An antibody Fv against the general stress protein CsbD

A glycine marks this site, sitting in a short loop just beyond a helical stretch crowded with lysine and arginine. It belongs to the general stress protein CsbD from the Bacteroidota/Chlorobiota group, the target of our antibody Fv. All structures and binding outcomes here are computed, and none is measured.

The target sequence: MVMATEKMNEDWRRIRDQIKDIWDDADFDNKQMKRARGNFTKIVGLIHDKTEEPIEEIRRKMSAIL

The starting Fv: VH: QVQLVQSGAEVKKPGSSVKVSCKASGGSVSDSIVSWVRQAPGQGLEWMGWIIPIFNSTNYAQKFQGRVIITADESSNTAYMELNSLKSEDTAVYYCAKLDEYDYSRGSDNNVVLKFIWGQGTMVTVSS VL: DIVLTQTPLSLPVSLGDQASISCRSSQSLLDSDGETDLHWYLQKPGQSPKLLIYKVSNRASGVPDRFSGSGSGTDFTLKISRVEAEDLGVYFCSQLDDDMTLTFGAGTKLELK

Structure prediction before any mutation:
């Protein structure tokens, strides 16, 4: 139960906080974002849904924080 | 659109190792979780572990801890599963499965379907 | 660990019959986020599993409306209103937990009488 899960959640929190910094005026649902943490395409889609920023631009910014 | 193509069938002796490859096309192996699942002849599906490449993180089922290594190589767009110290009980079809989402628009709304895309399977036979 | 118990393990039918398959979980599948990632797959001989129903009751793309899923908590059901020849095979329930671990039921073989 265990060490891998704790590491994954720590890395996720870092990435989540960076996303909130970059798109700081969007209201992200933390639960929905947590559910997407294993899927980069889903994360990009959630950001697009909240910001209407073009997918290509979101991917570019995400590449900078991954 | 995303497809996973696995390496070919292998026949192995007990005590040896096997490394099965899973090459993605139409998408990136690194953009979502990749799981490995096996199925012994006439049996059900058994989860072995996963890799989340964006976190460089793996998780293995307790049964396989210490014998399985799952990796992903972004440059070749390929995930790998290596199973060491093979036994006859390891005879099975091995599948990779990648979590996939694709937008599916109807009218003004996007429709996102969460699912795993499965490779075709790789038969590994361990015979003494 | 979560155990998924399917019943029956073998389900003989005639074409046109209604079929019903049960999946019971050893623990509630309502996750910490209020979601239930209970899915149903069909595996035909020599093929990899194909998704039928995701998140209890949602049909995957291209799945006919004769397939329906229901349930909550620990008890889940897949129904086929009128079995067709293409529906024969082994049905698996599966769950995806907060750790992204996949757990599978043992399967139910839908076969002709």
């Amino acid at each position: 139960m265990v060490m891998a899960t704790e590491k994954m959640n720590e890395d996720w929190r870092r990435i989540r906080d960076q996303i909130k910094d970059i798109w700081d005026d969007a209201d992200f649902d933390n639960k929905q974002m947590k559910r997407a943490r294993g899927n980069f395409t889903k994360i990009v889609g959630l950001i697009h849904d909240k910001t209407e920023e073009p997918i290509e631009e979101i991917r570019r910014k995400m590449s900078a924080i991954l | 659109q995303v497809q996973l193509v696995q390496s070919g069938a292998e026949v192995k002796k007990p005590g040896s190792s096997v490394k099965v490859s899973c090459k993605a096309s139409g998408g990136s192996v690194s953009d979502s979780i990749v799981s490995w699942v096996r199925q012994a002849p006439g049996q059900g599906l058994e989860w072995m572990g996963w890799i989340i490449p964006i976190f460089n993180s793996t998780n293995y089922a307790q049964k396989f801890q210490g014998r399985v290594i799952i990796t992903a190589d972004e440059s070749s767009n390929t995930a790998y599963m290596e199973l060491n110290s093979l036994k006859s009980e390891d005879t099975a079809v091995y599948y990779c499965a990648k979590l996939d989402e694709y937008d599916y628009s109807r009218g003004s709304d996007n429709n996102v379907v969460l699912k795993f895309i499965w490779g075709q399977g790789t038969m590994v036979t361990v015979s003494s | 660990d979560i155990v998924l118990t399917q019943t029956p393990l073998s389900l003989p039918v005639s074409l046109g019959d209604q079929a019903s398959i049960s999946c019971r979980s050893s623990q509630s599948l309502l996750d910490s986020d209020g979601e239930t990632d209970l899915h149903w797959y069909l595996q035909k001989p020599g093929q990899s599993p194909k998704l039928l129903i995701y998140k209890v009751s949602n049909r995957a793309s291209g799945v006919p409306d004769r397939f329906s899923g229901s349930g909550s908590g620990t008890d889940f059901t897949l129904k086929i209103s009128r079995v067709e020849a293409e529906d024969l095979g082994v049905y698996f329930c599966s769950q995806l937990d907060d750790d992204m671990t996949l757990t599978f039921g043992a399967g139910t073989k839908l076969e002709l009488k």

Numbering runs sequentially along each chain, with no antibody scheme. Binder residues are labelled heavy or light; unlabelled ones, like that glycine, G38, are the target's. Each variant is built on and compared with the best design so far, the parent sequence.

We begin with heavy D100Y + light S32P, in CDR-H3 and CDR-L1. The starting Fv has no reliable placement on the target, so neither old residue has contacts to describe. The predicted effect on binding is about neutral, and the parent sequence stays. The variant cannot be placed either, which leaves nothing structural to interpret.

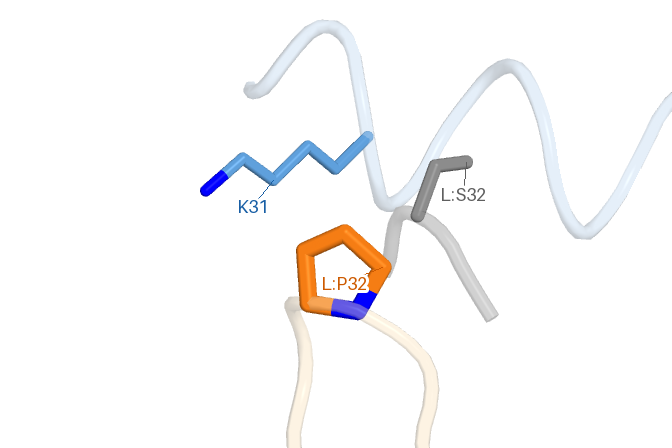
Light S32P near target K31, with the old binder laid onto the new pose, the old side chain gray, the new one orange and the target blue. Dashes in these pictures mark polar contacts in a single prediction; a bond that most other predictions lack is treated as absent in the text.

Heavy I52Y + heavy N111D changes CDR-H2 and CDR-H3, again at residues with no assignable contacts. What the pair produces is far tighter predicted binding, and it becomes the parent sequence. A defined complex appears, in which heavy Y52 lies against target M8, R37 and G38 and hydrogen-bonds to the backbone of R37, N39 and F40. Heavy D111 has no consistent partner. The tyrosine is the likelier cause, since it offers the glycine loop both a flat ring and a hydroxyl that isoleucine lacks, but the substitutions are not separated.

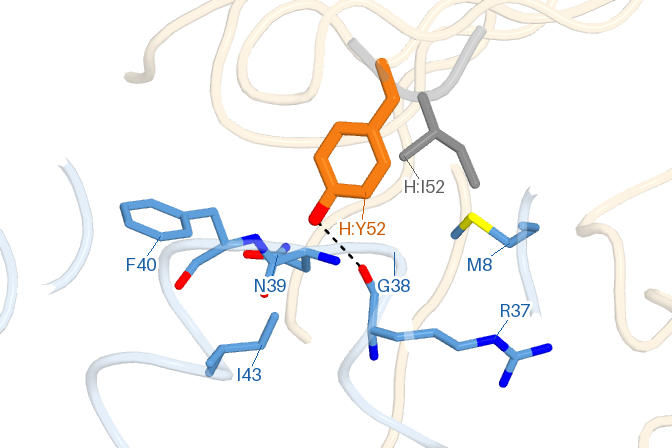
Heavy I52Y with target M8, R37, G38, N39, F40 and I43.

Heavy Y52R + heavy S57T replaces that tyrosine and a CDR-H2 serine that just grazes target K7 and D11. The result is a large loss of predicted affinity, and the variant is dropped. No dependable pose remains. Arginine would bring positive charge beside R37 while removing the ring, a plausible explanation, though the threonine may contribute.

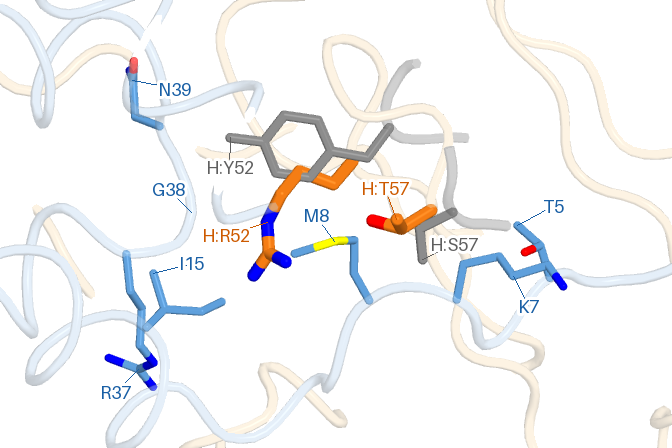
Heavy Y52R + heavy S57T with target T5, K7, M8, I15, R37, G38 and N39.

In heavy S32N + light E35N, the old CDR-H1 serine rests on target N39, while the CDR-L1 glutamate touches K31 and R35 and forms a salt bridge to K31. In this binder, the pair sharply reduces predicted binding and is not kept. The placement becomes uncertain. Crowding at the loop or loss of the charge pair could each account for that.

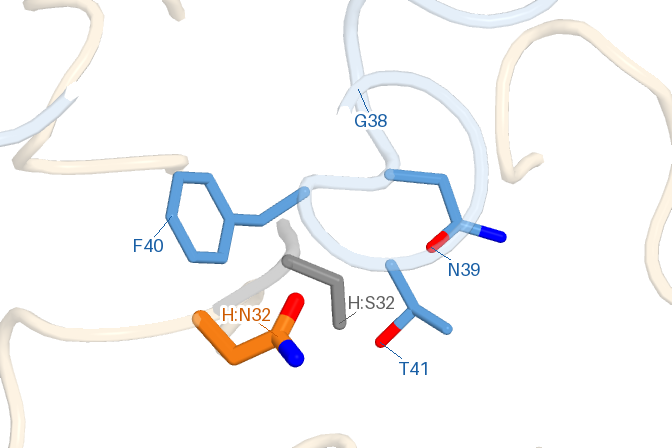
Heavy S32N with target G38, N39, F40 and T41.

Heavy S32D changes the same serine against N39, this time alone. Introduced into the parent sequence, it gives a predicted affinity that is badly compromised, so serine stays. Again there is no trustworthy complex. With asparagine and aspartate both faring poorly, I suspect there is room here only for a small side chain, whatever its charge.

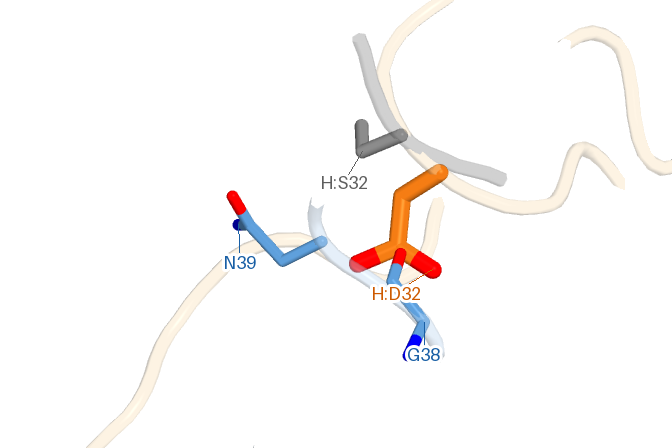
Heavy S32D with target G38 and N39.

Heavy Y52E + light D31N alters the tyrosine on the glycine loop and a CDR-L1 aspartate with no regular contact. The effect on modelled binding is a large reduction, and the parent sequence stands. The Fv no longer settles into a clear pose. Even an acid, which might seem suited to this basic region, apparently cannot stand in for the ring, although the light substitution clouds the comparison.

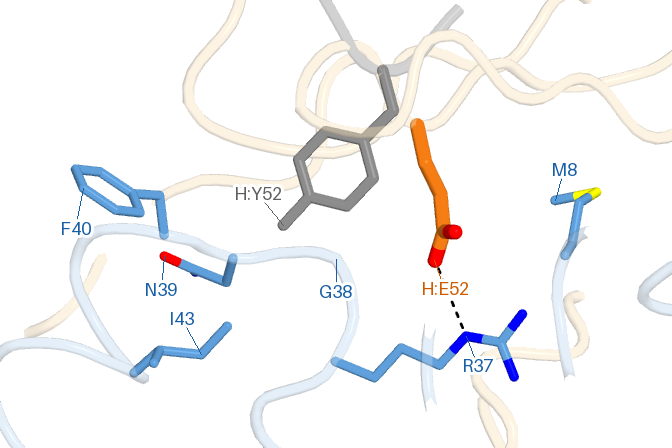
Heavy Y52E with target M8, R37, G38, N39, F40 and I43.

Next is heavy I54T + heavy D111V. The CDR-H2 isoleucine leans on target F40 and L66, and the aspartate has no steady partner. This produces weaker predicted binding and is set aside. Heavy T54 still meets F40 but loses L66, and heavy V111 makes no lasting contact. Reduced hydrophobic cover is the visible explanation, though removing a negative charge may also matter.

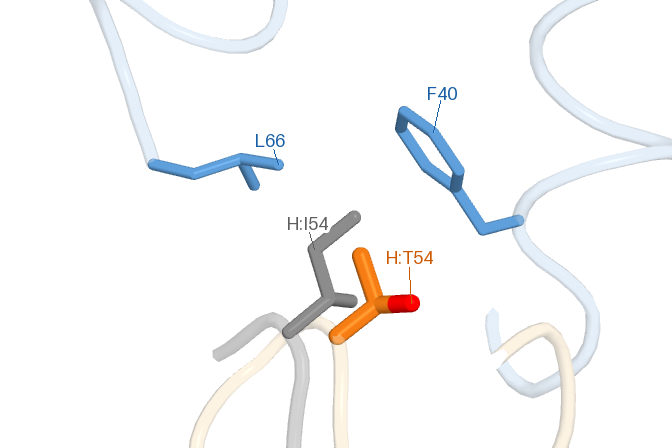
Heavy I54T with target F40 and L66.

Heavy F55D + heavy N59S stays in CDR-H2, where the phenylalanine contacts target I15 and L66 and the asparagine holds nothing consistently. Predicted affinity takes a large loss, and neither substitution is retained. The pose is no longer defined, probably because a carboxylate is costly to bury against aliphatic side chains, though that change is not tested alone.

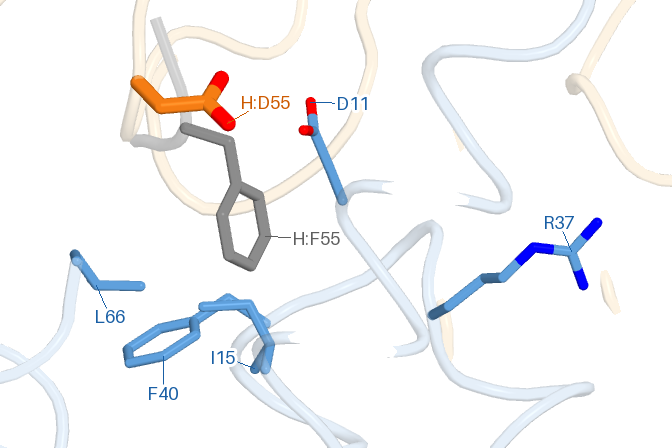
Heavy F55D, with the variant laid onto the earlier design's pose, beside target D11, I15, R37, F40 and L66.

Light D98W replaces a CDR-L3 aspartate that forms salt bridges with target K34 and R37, plus a backbone hydrogen bond to R37. It greatly reduces computed binding, so the aspartate remains. No convincing placement survives. Tryptophan cannot pair with those positive charges as an acid does, and its bulk may add to the trouble.

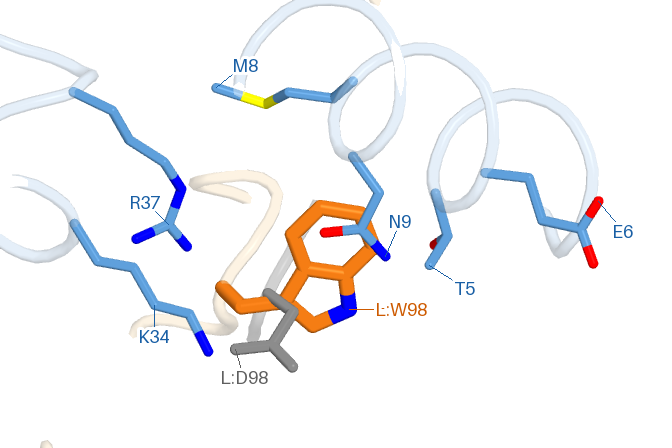
Light D98W with target T5, E6, M8, N9, K34 and R37.

Light D37T changes a CDR-L1 aspartate paired with target R35. It gives a predicted affinity that is compromised, and it is not carried forward. The complex persists, but the threonine finds no stable contact, so the missing salt bridge is the natural explanation.

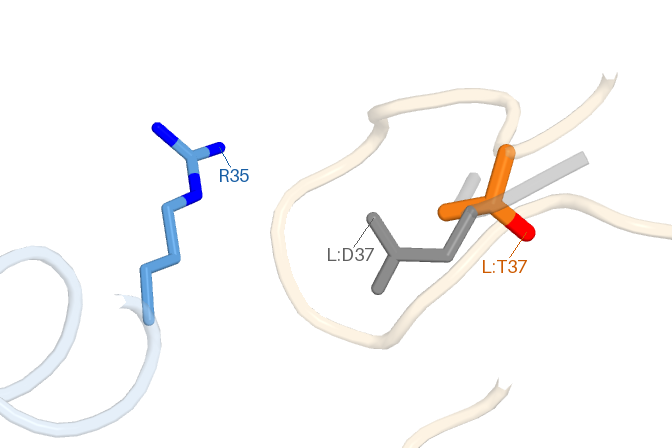
Light D37T with target R35.

Heavy Y52R + heavy L114I changes the loop-binding tyrosine together with a CDR-H3 leucine lying against target A36 and N39. Judged against the parent sequence, the predicted effect is a steep reduction in binding, and the pair is discarded. Its geometry is unresolved. Every replacement of the tyrosine has now lost the pose, each with a different companion substitution, which points to the tyrosine as the common cause.

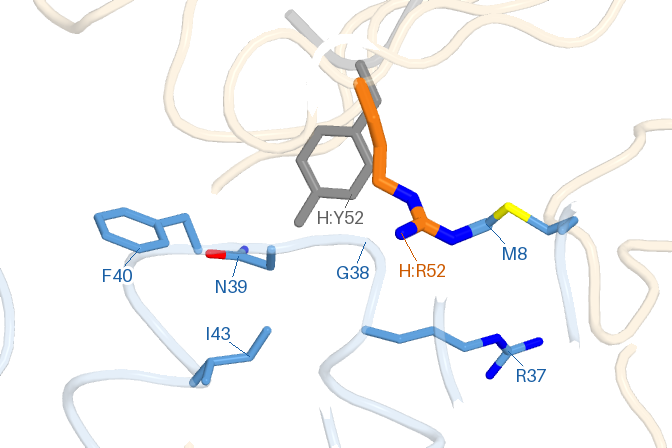
Heavy Y52R with target M8, R37, G38, N39, F40 and I43.

Light M100F replaces a CDR-L3 methionine that touches target R37. What it produces is tighter predicted binding, making this the parent sequence. The phenylalanine keeps R37 and also reaches M8 and G38, although light E35 stops packing against R35. A broad, rigid ring probably fills out the patch that heavy Y52 already occupies.

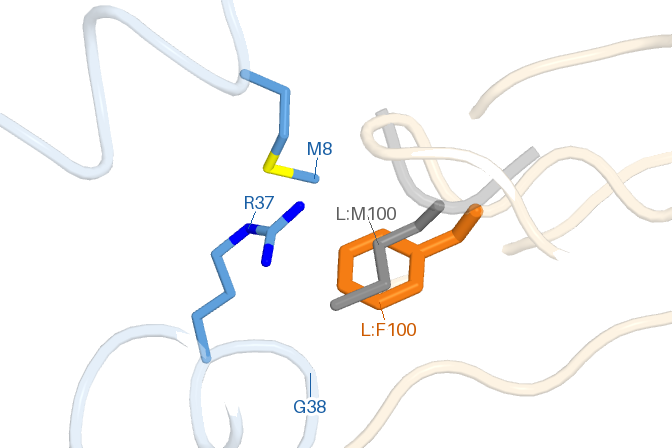
Light M100F with target M8, R37 and G38.

Heavy E101Y + heavy L114V lies within CDR-H3. The glutamate packs against target K42 and forms a salt bridge with it, and the leucine now covers A36, G38 and N39. The variant shows a loss of predicted affinity and is dropped. Heavy Y101 touches N39 and K42 and hydrogen-bonds to the R35 backbone, but heavy V114 only brushes R35. Elsewhere, heavy D31 loses its packing on F40 and its salt bridge to R59, and heavy D111 loses a salt bridge it had acquired with R35. These losses seem to outweigh the tyrosine's contacts, but I cannot assign them to either substitution.

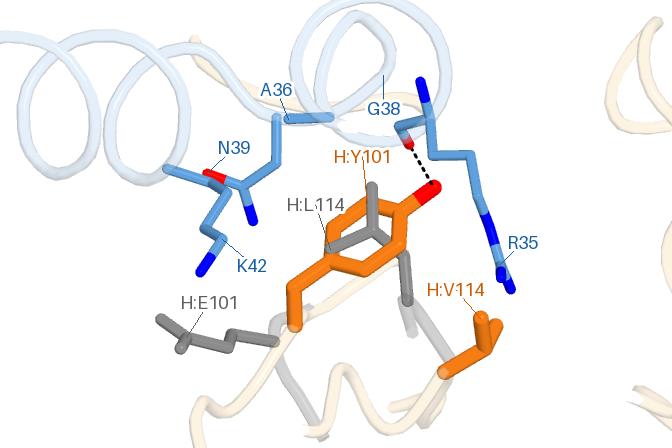
Heavy E101Y + heavy L114V with target R35, A36, G38, N39 and K42.

Heavy E101T + heavy V112F changes the same glutamate on K42 and a CDR-H3 valine nestled among target Q32, R35, A36, K42 and L46. The pair boosts predicted binding and becomes the parent sequence. Heavy T101 touches K42 without a salt bridge, while heavy F112 keeps the valine's partners and adds a backbone hydrogen bond to R35. Heavy D111 gains a hydrogen bond to Q32, heavy F55 trades L66 for K7 and D11, and heavy L114 leaves A36 and G38. The larger ring may fill its hollow better, though the threonine could share the credit. Evidently the glutamate's salt bridge is dispensable in this combination.

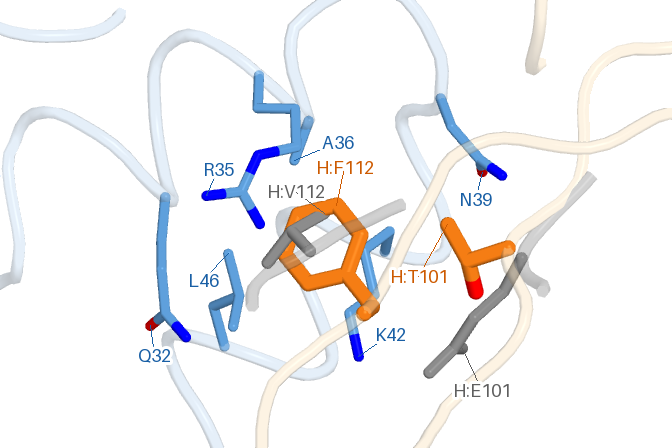
Heavy E101T + heavy V112F with target Q32, R35, A36, N39, K42 and L46.

Heavy D103Q replaces a CDR-H3 aspartate that forms a salt bridge with target K42. Once it is introduced, expected affinity is compromised, and the parent sequence is retained. The glutamine scarcely reaches K42. Heavy F55 shifts back from K7 and D11 to L66, and light D99 gains a hydrogen bond to T5. With the nearby glutamate already gone, K42 probably loses its remaining charge partner.

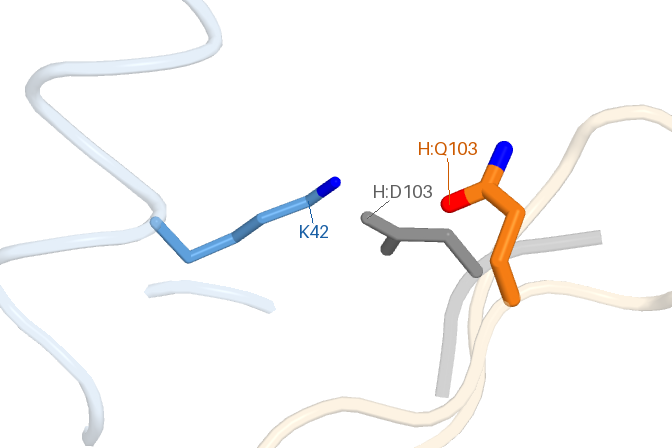
Heavy D103Q with target K42.

The best design overall therefore carries heavy I52Y + heavy E101T + heavy N111D + heavy V112F + light M100F. It is predicted to bind far better than the start, with a confidently modelled interface.

Its sequence: VH: QVQLVQSGAEVKKPGSSVKVSCKASGGSVSDSIVSWVRQAPGQGLEWMGWIYPIFNSTNYAQKFQGRVIITADESSNTAYMELNSLKSEDTAVYYCAKLDTYDYSRGSDNDFVLKFIWGQGTMVTVSS VL: DIVLTQTPLSLPVSLGDQASISCRSSQSLLDSDGETDLHWYLQKPGQSPKLLIYKVSNRASGVPDRFSGSGSGTDFTLKISRVEAEDLGVYFCSQLDDDFTLTFGAGTKLELK

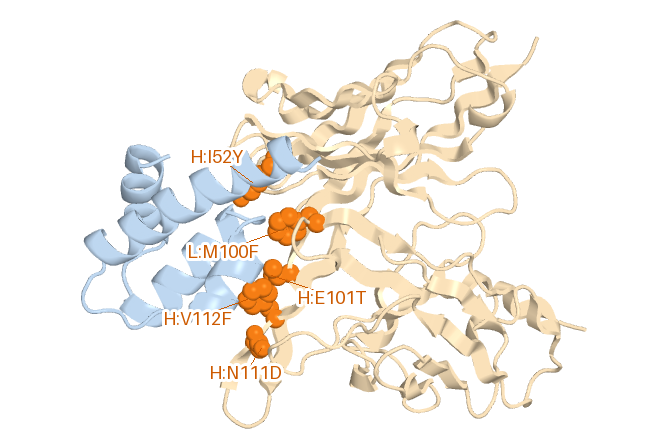
The whole final complex, with the target pale blue, the binder pale orange and side chains that differ from the start as orange spheres.

What the predictions favor against this target is an aromatic centre bordered by acids. Heavy Y52 and light F100 cover target M8, R37 and G38, with the tyrosine also bonding to the backbone. Heavy F112 lies among the helical residues on either side of the loop, and heavy I54 and heavy F55 supply hydrophobic cover for F40, L66 and I15. Of these, only light F100 is tested alone. Around them, single substitutions support carboxylates at light 98 for K34 and R37, at heavy 103 for K42, and at light 37, although its bridge to R35 is absent from the final model. Keep heavy 32 small, and avoid charging heavy 52 or heavy 55, trimming the hydrophobic contacts, or neutralizing those aspartates.